Researcher: The target is bacterial ribose 5-phosphate isomerase A: MKEIVAAELAKRVKDGELLGIGTGSTVEAALEKIKERVVKEELDLHVVPTSVQSAWKCEEIGLKVLSPVYRGPISWGFDGADAVDGNNWLVKGKGAAMLQEKILAARCKEFVIIVDESKLVKDLRVCPVPVEFISEASSVVEKGLKTLGATKIALRPAVGKHGPIVTEAGNLIYDAEFEKIYPELEERIKSIVGVVESGLFIGYADEILVGGAAGIRSIKSSKVK

The starting design is a 63-residue minibinder: DLEEYIAKELEDIIRMLEAQLMKYKSKKDSNSENNKEIKAYLYDRMQQIKYKRQFILARIAAR

A model of the two together, with the target as the first chain:
């Protein structure tokens, strides 16, 4: 299913474009399909990545990685998601890149989400919301999340070792389960002193491409700015 | 100690970036312009992470 949506996304790329590139396995599947086009058609593409990992993958396949200080326009970009609901609201951040991914989403004129149908949920409550925070603020953030309706808060562990995961920015992540995902929640999480960013993306996606058993489905929405 | 742990995790990221930069520094690619772009990206990310780690270490030393 990832391969189907990855192939459909790759068809949208045009020679000479400047793209925003998310982070995660669905993005990497799309990059492999883009690689095939780059080789076959000799495409010249510039990219703004969202992590060191996506920068490496982009360079590996022949894409030109722009400087981190590039401030110019990004016509469109794509990313995966951990969950998408019926309002096209997203949960993202399993890859610990939510800060750079939300910055990319805010910069792109068009921001396209690519998922397989397993990521479609009736209610985002089924997914813990990642919250990236500065380590000094752990108790303030924990209390703030509880006040906003978090029922379980877990400090995200590192993979393959003891201890918490540490983001590229030197921050920690809480995974918070909420009783209710309501429209103001993203803004209110962001207002807690010490929160850097959350994995709740309300109104960022312009389009959701879904790969499923019946093929590709496109769900368009208005970006809330 | 959480601050010491974070500093060590950032050190591991820095070491990985240093190793990657050494690979690009030693390459004799005919397409040196592409190598300049990815090297600049990796270098800038590494410097940002180094500054964060140095700040943490200074706080540890001041305790």
């Amino acid at each position: 299913m990832k391969e189907i949506v990855a192939a459909e996304l790759a068809k949208r790329v045009k020679d000479g474009e400047l793209l925003g590139i998310g982070t995660g396995s669905t993005v990497e599947a799309a990059l492999e399909k883009i690689k095939e086009r780059v080789v076959k058609e000799e495409l010249d593409l510039h990219v703004v990545p969202t992590s060191v990992q996506s920068a490496w993958k982009c360079e590996e396949i022949g894409l030109k990685v722009l400087s981190p200080v590039y401030r110019g326009p990004i016509s469109w970009g794509f990313d995966g998601a951990d969950a998408v609901d019926g309002n096209n609201w997203l949960v993202k951040g399993k890859g610990a890149a939510m800060l750079q991914e939300k910055i990319l989403a805010a910069r792109c004129k068009e921001f396209v989400i690519i998922v397989d149908e397993s990521k479609l949920v009736k209610d985002l409550r089924v997914c813990p919301v990642p919250v990236e925070f500065i380590s000094e603020a752990s108790s303030v953030v924990e209390k703030g999340l509880k006040t906003l309706g978090a029922t379980k808060i877990a400090l995200r562990p590192a993979v393959g070792k003891h201890g918490p995961i540490v983001t590229e920015a030197g921050n920690l992540i809480y995974d918070a389960e909420f009783e209710k995902i309501y429209p103001e929640l993203e803004e209110r999480i962001k207002s807690i002193v010490g929160v850097v960013e959350s994995g709740l993306f309300i109104g960022y996606a312009d389009e959701i491409l879904v790969g499923g058993a019946a093929g590709i489905r496109s769900i368009k929405s208005s970006k809330v700015k | 100690d959480l601050e010491e742990y974070i500093a060590k995790e950032l050190e591991d990221i820095i070491r990985m970036l240093e190793a990657q930069l050494m690979k690009y520094k030693s390459k004799k690619d005919s397409n040196s312009e592409n190598n300049k772009e990815i090297k600049a990206y990796l270098y800038d990310r590494m410097q940002q992470i180094k500054y964060k780690r140095q700040f943490i270490l200074a706080r540890i030393a001041a305790r």

How does it sit?

Modeller: The structures and binding effects here are all computed, so they are plausible estimates and not measurements. The binder lays two helices across the target. On the first, Tyr5 and Glu9 meet the target loop around Lys161 and Pro164, while Met16, Leu17, Gln20 and Tyr24 face the target's helical Val52, Trp56 and Glu59. On the second, Ile38 and Tyr41 rest against the target loop around Val65.

Researcher: What does Y5R/E9D/N34D do in the first trial?

Modeller: It is expected to reduce affinity. In the parent sequence, meaning the best design so far, Tyr5 hydrogen-bonds to the backbone of target Pro164, Glu9 forms a salt bridge with target Lys161, and Asn34 touches target Lys64. The variant cannot be placed reliably, and no single mutation can be blamed.

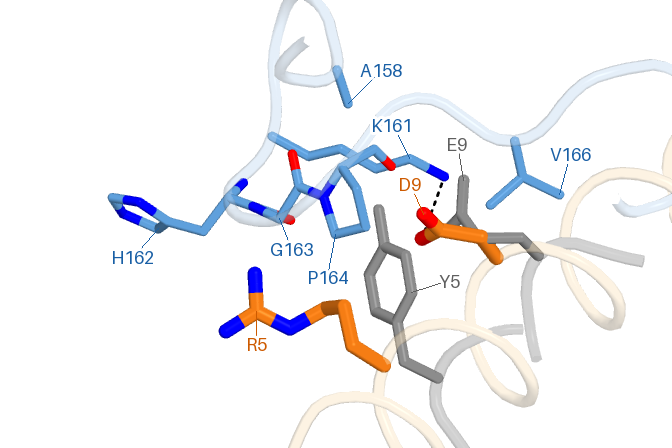
Y5R/E9D near target Lys161, Pro164 and Val166, with old side chains gray, new ones orange and target residues blue. These views use one predicted model apiece and draw its polar contacts as dashes; some don't hold up in repeat predictions, and the text doesn't count them.

Researcher: And Y5R/M16F/R45L?

Modeller: Predicted affinity falls again. Besides Tyr5, this replaces Met16, which leans on target Trp56, and Arg45, whose salt bridge to target Glu168 a leucine cannot make. Where the new side chains lie is uncertain.

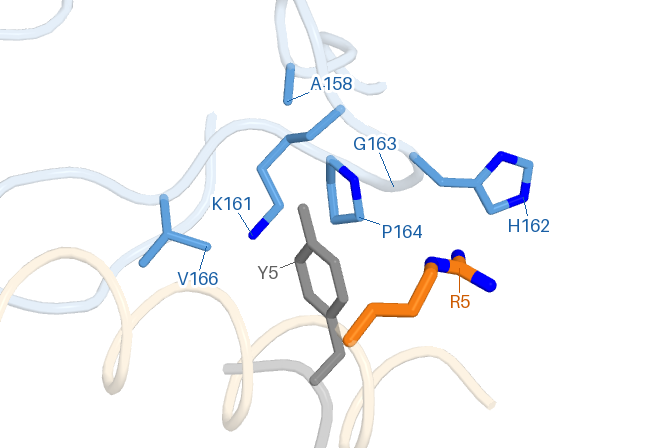
Y5R beside target Gly163, Pro164 and Val166.

Researcher: What about Y24D?

Modeller: Affinity is expected to stay about the same, so the parent sequence stands. Tyr24 lies against target Glu59 and hydrogen-bonds to it. An aspartate near that acid might seem costly, but the variant has no dependable pose, and the contacts don't explain the tolerance.

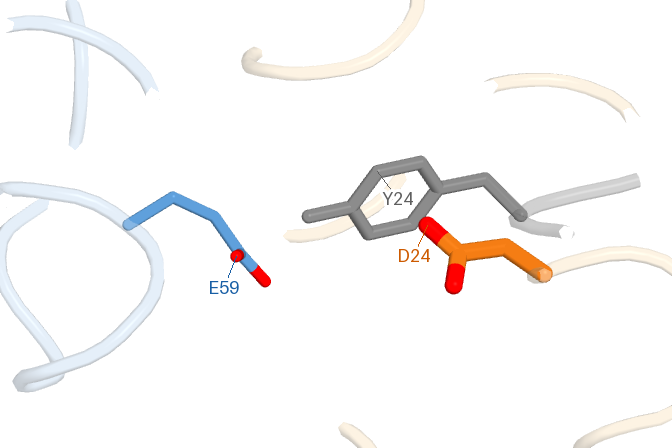
Y24D beside target Glu59.

Researcher: What does Y5R do alone?

Modeller: It is enough to reduce predicted affinity. The tyrosine covers target Gly163, Pro164 and Val166, a surface that probably suits a flat ring better than a flexible, charged chain, though the arginine's placement is unresolved.

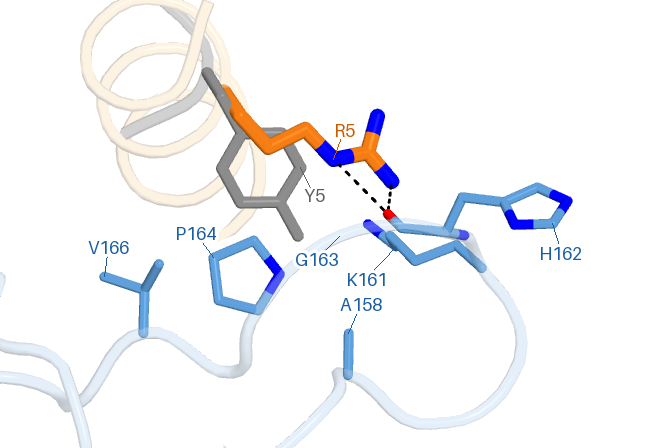
Y5R with the target loop around Pro164.

Researcher: How does E37K/I38V/Y41F fare on the second helix?

Modeller: Weaker binding is predicted. Glu37 only grazes the target, but Ile38 contacts target Glu59 and Val65, and Tyr41 nestles among target Pro49, Ala55, Val65 and Pro68. Trimming both may loosen that fit, although without a trustworthy pose the charge reversal could also be responsible.

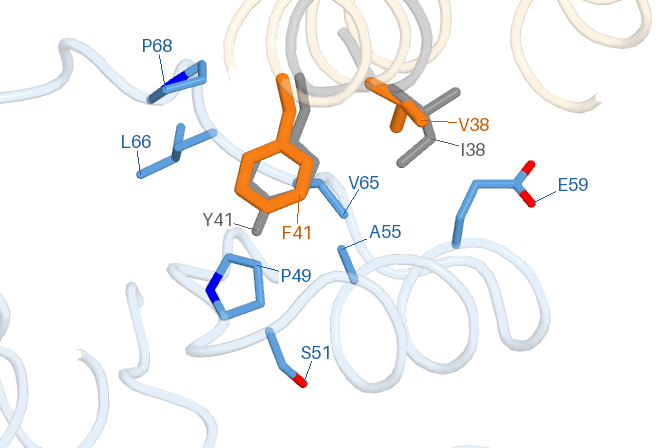
I38V/Y41F among target Ala55, Glu59, Val65 and Pro68.

Researcher: And I14V?

Modeller: It should leave predicted affinity essentially unchanged, and it is not kept. Ile14, on the first helix, has no consistent target contact, so a lost methyl group plausibly matters little. The variant's pose is uncertain.

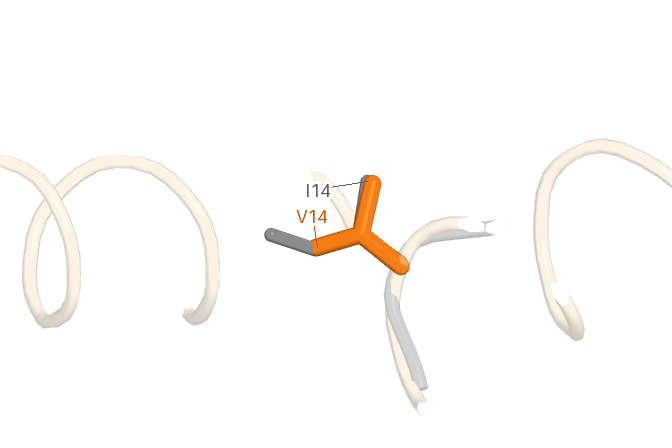
I14V, with no target residue close enough to draw.

Researcher: What happens with L17Y?

Modeller: This is expected to enhance affinity greatly, and the variant becomes the parent sequence. Leu17 rests on target Val52, whereas the longer tyrosine hydrogen-bonds to the backbone of target Glu168. The binder shifts, bringing its Ile13, Met16 and Gln20 against target Val166, Glu168 and Val52, respectively. Binder Glu3 also leaves the like-charged target Glu136, while binder Leu2 and Tyr5 lose some packing. The new bond and the reseating probably both contribute.

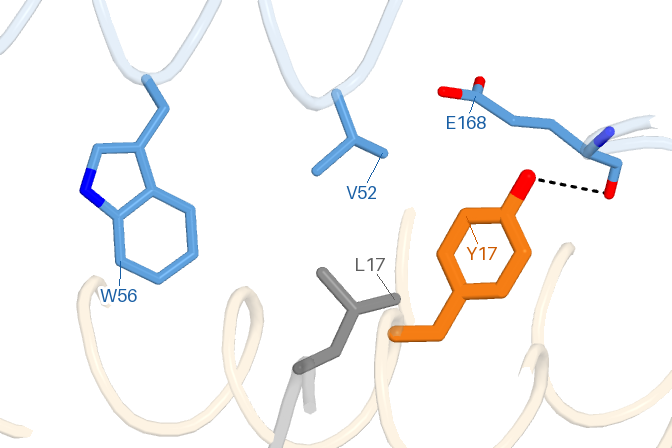
L17Y with target Val52, Trp56 and Glu168.

Researcher: From there, what about E9G/K23A?

Modeller: The pair is expected to reduce affinity. Glycine gives up Glu9's salt bridge to target Lys161 and may weaken the helix, while alanine loses Lys23's faint contact with target Trp56 and Glu59. The pose moves too, drawing binder Ile13 off target Val166. E9G looks the likelier cause, but it is not isolated.

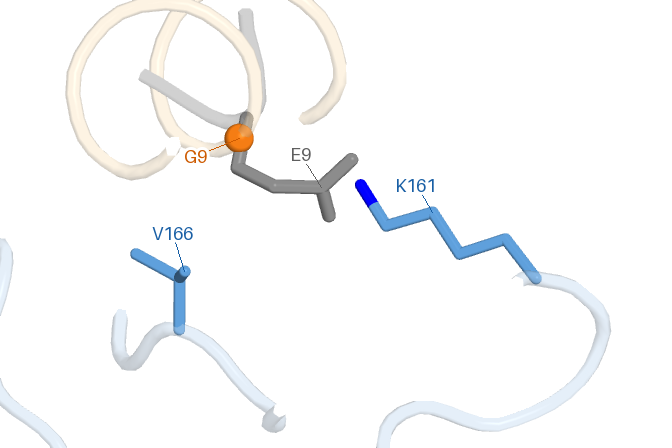
E9G beside target Lys161 and Val166.

Researcher: And I6L/F55Q?

Modeller: Predicted affinity rises, and both mutations are carried forward. Ile6 sits against target Leu172, which Leu6 only brushes. On the second helix, Phe55 skims target Glu136, while Gln55 makes no lasting contact. These lighter contacts don't account for the gain.

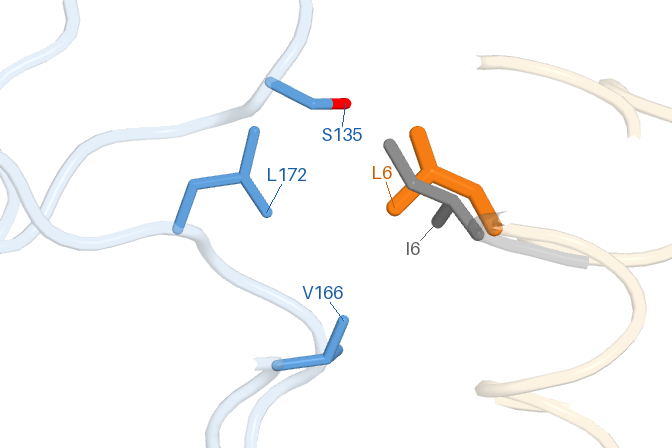
I6L near target Ser135, Val166 and Leu172.

Researcher: What comes of L10I/N34H?

Modeller: A large drop in affinity is expected. Leu10's marginal contact disappears. Asn34, which now hydrogen-bonds to the backbone of target Val65 and Ser67, becomes a histidine bonded to target Glu59. Despite some new contacts elsewhere, binder Tyr17 and Tyr24 lose their hydrogen bonds to target Glu168 and Glu59, which may be the main cost.

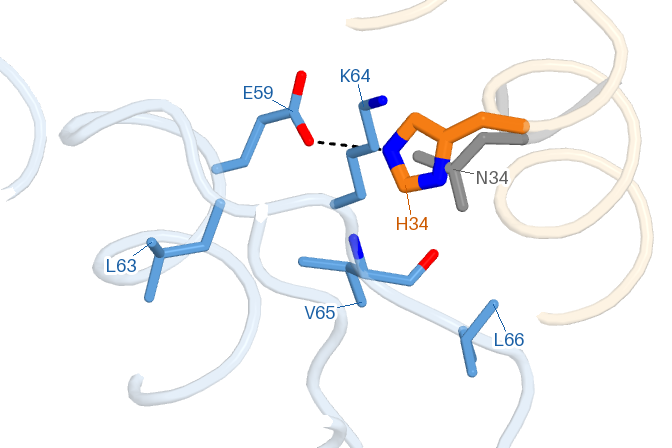
N34H near target Glu59, Lys64 and Val65, with the old binder laid onto the new pose.

Researcher: How about K27F/K52Y?

Modeller: That is expected to reduce affinity. In the binder's loop, phenylalanine still touches target Glu59 but cannot keep Lys27's salt bridge. On the second helix, Lys52's hydrogen bond to the backbone of target Gly170 gives way to one from tyrosine to target Ser135. Losing positive charge beside an acidic surface may be the problem.

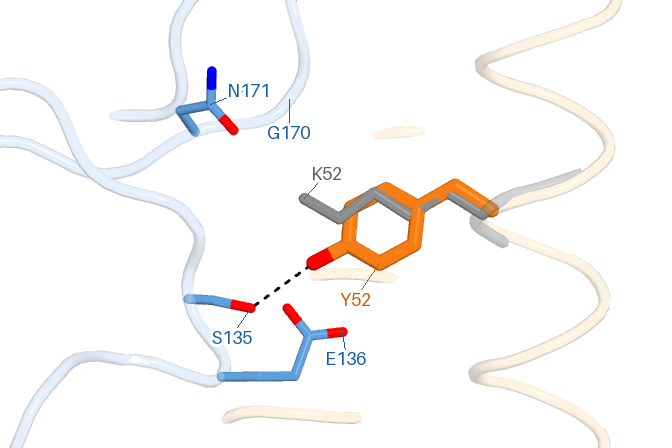
K52Y with target Ser135, Glu136, Gly170 and Asn171.

Researcher: And Y41R/K52N?

Modeller: Modelled affinity falls steeply, and no reliable pose emerges. The mutations remove the ring lying on target Pro68 and Val69 and shorten the side chain reaching target Gly170. Either loss could matter.

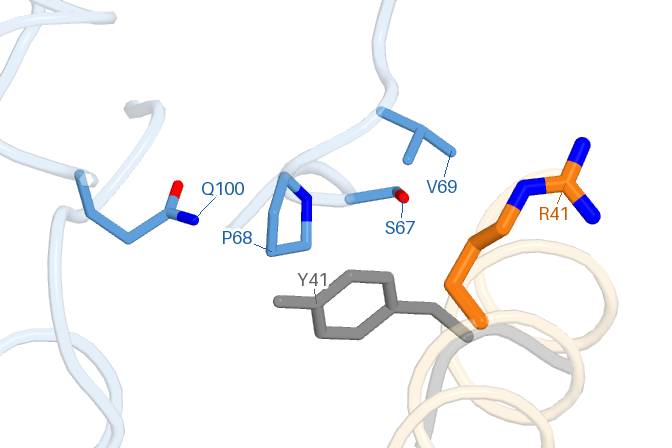
Y41R near target Pro68 and Val69, with the variant laid onto the earlier design's pose.

Researcher: What does I38T/Y41Q/K52R give?

Modeller: It too is expected to reduce affinity sharply, with the placement unresolved. Arginine preserves Lys52's charge, but Ile38 and Tyr41, which cover target Leu66 through Val69, become smaller and more polar. Every trial replacing Tyr41 so far lowers predicted affinity, suggesting that it matters, though none changes it alone.

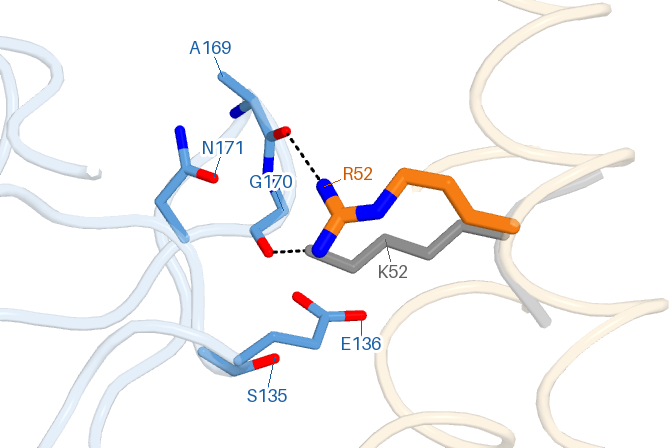
K52R near target Glu136, Gly170 and Asn171.

Researcher: Back on the first helix, what about Q20R/K23Y?

Modeller: The pair is expected to enhance affinity and joins the parent sequence. Arg20 keeps the glutamine's contacts with target Val52 and Trp56. Tyr23 lies against target Glu59, as the lysine does, and adds a hydrogen bond to it, while binder Met16 leaves target Glu168. The added bond or the arginine's charge near Glu59 could explain the gain.

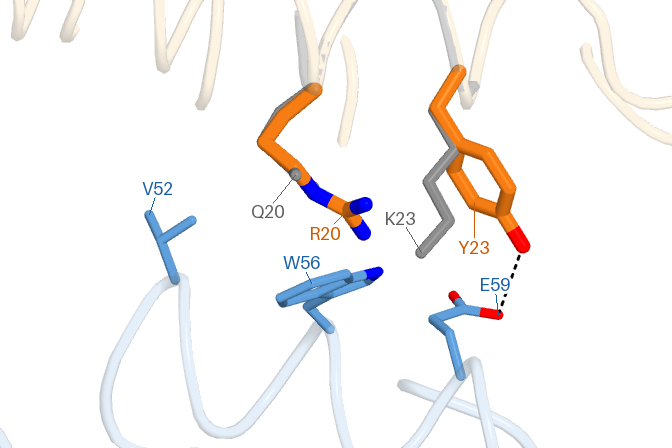
Q20R/K23Y facing target Val52, Trp56 and Glu59.

Researcher: And K28P/N34E/R45M?

Modeller: Tighter binding is predicted, so all three are kept. Binder position 28, in the loop, has no steady contact before or after, and Met45, like Arg45, only skims target Glu168 and Ala169. Glu34 stays on target Leu66 but loses the asparagine's backbone hydrogen bonds, so those appear dispensable. Binder Ile38 gains contact with target Val65, and proline might stiffen the loop, but the cause is unclear.

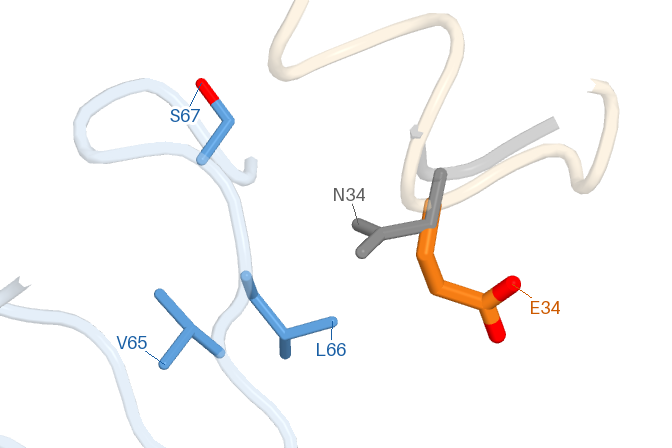
N34E beside target Val65, Leu66 and Ser67.

Researcher: What does L2A/L10W do?

Modeller: It is expected to reduce affinity greatly. Both leucines, on the first helix, hardly reach the target, and neither replacement holds a contact. Yet the pose shifts, and binder Glu9 loses its packing against target Lys161, Ile49 leaves target Ala169, and Lys52 loses a hydrogen bond to target Asn171. Both trials changing Leu10 fare much worse, so it may help seat the helices, though neither isolates it.

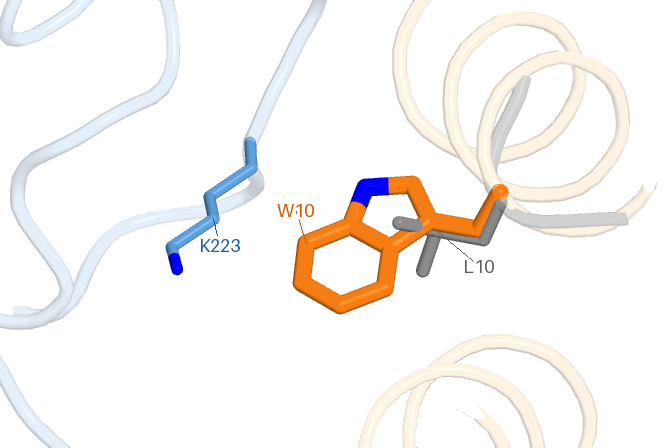
L10W with target Lys223, with the old binder laid onto the new pose.

Researcher: Which design is best overall?

Modeller: The one carrying I6L/L17Y/Q20R/K23Y/K28P/N34E/R45M/F55Q, which has a confidently modelled interface and far higher predicted affinity than the start: DLEEYLAKELEDIIRMYEARLMYYKSKPDSNSEENKEIKAYLYDMMQQIKYKRQQILARIAAR

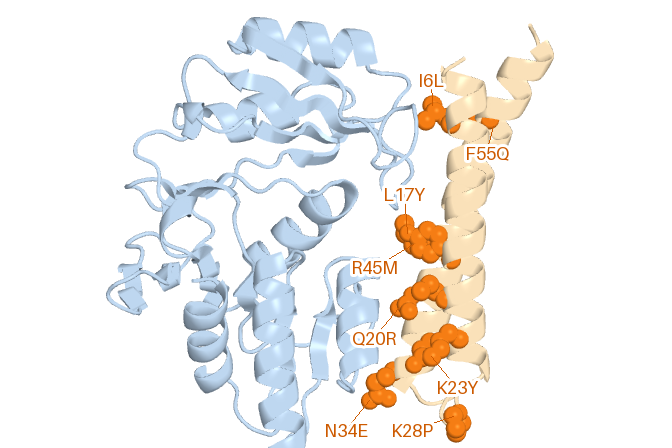
The final complex, with the target pale blue, the binder pale orange and side chains that differ from the start as orange spheres.

Researcher: So what does this target want from a binder?

Modeller: The predictions most clearly favor tyrosine at binder position 17, reaching the backbone of target Glu168, and at position 5, lying over target Gly163 and Pro164. The remaining evidence comes from contacts and grouped mutations. It favors Glu9 opposite target Lys161, nonpolar Ile13 and Met16 on target Val166 and Val52, and long hydrogen-bond donors around target Glu59. There, in the final design, binder Arg20 forms a salt bridge, Tyr23 packs, and Tyr24 donates a hydrogen bond, though Tyr24 appears replaceable in the starting design.

On the second helix, the predictions favor bulky Ile38 and Tyr41 along target Val65 to Val69, Lys52 reaching target Asn171, and Arg59 paired with target Glu136. They argue against arginine at binder position 5 and, less certainly, against shortening Glu9, trimming Ile38, replacing Tyr41 or Lys52, or treating Leu10 as free to change because it hardly meets the target.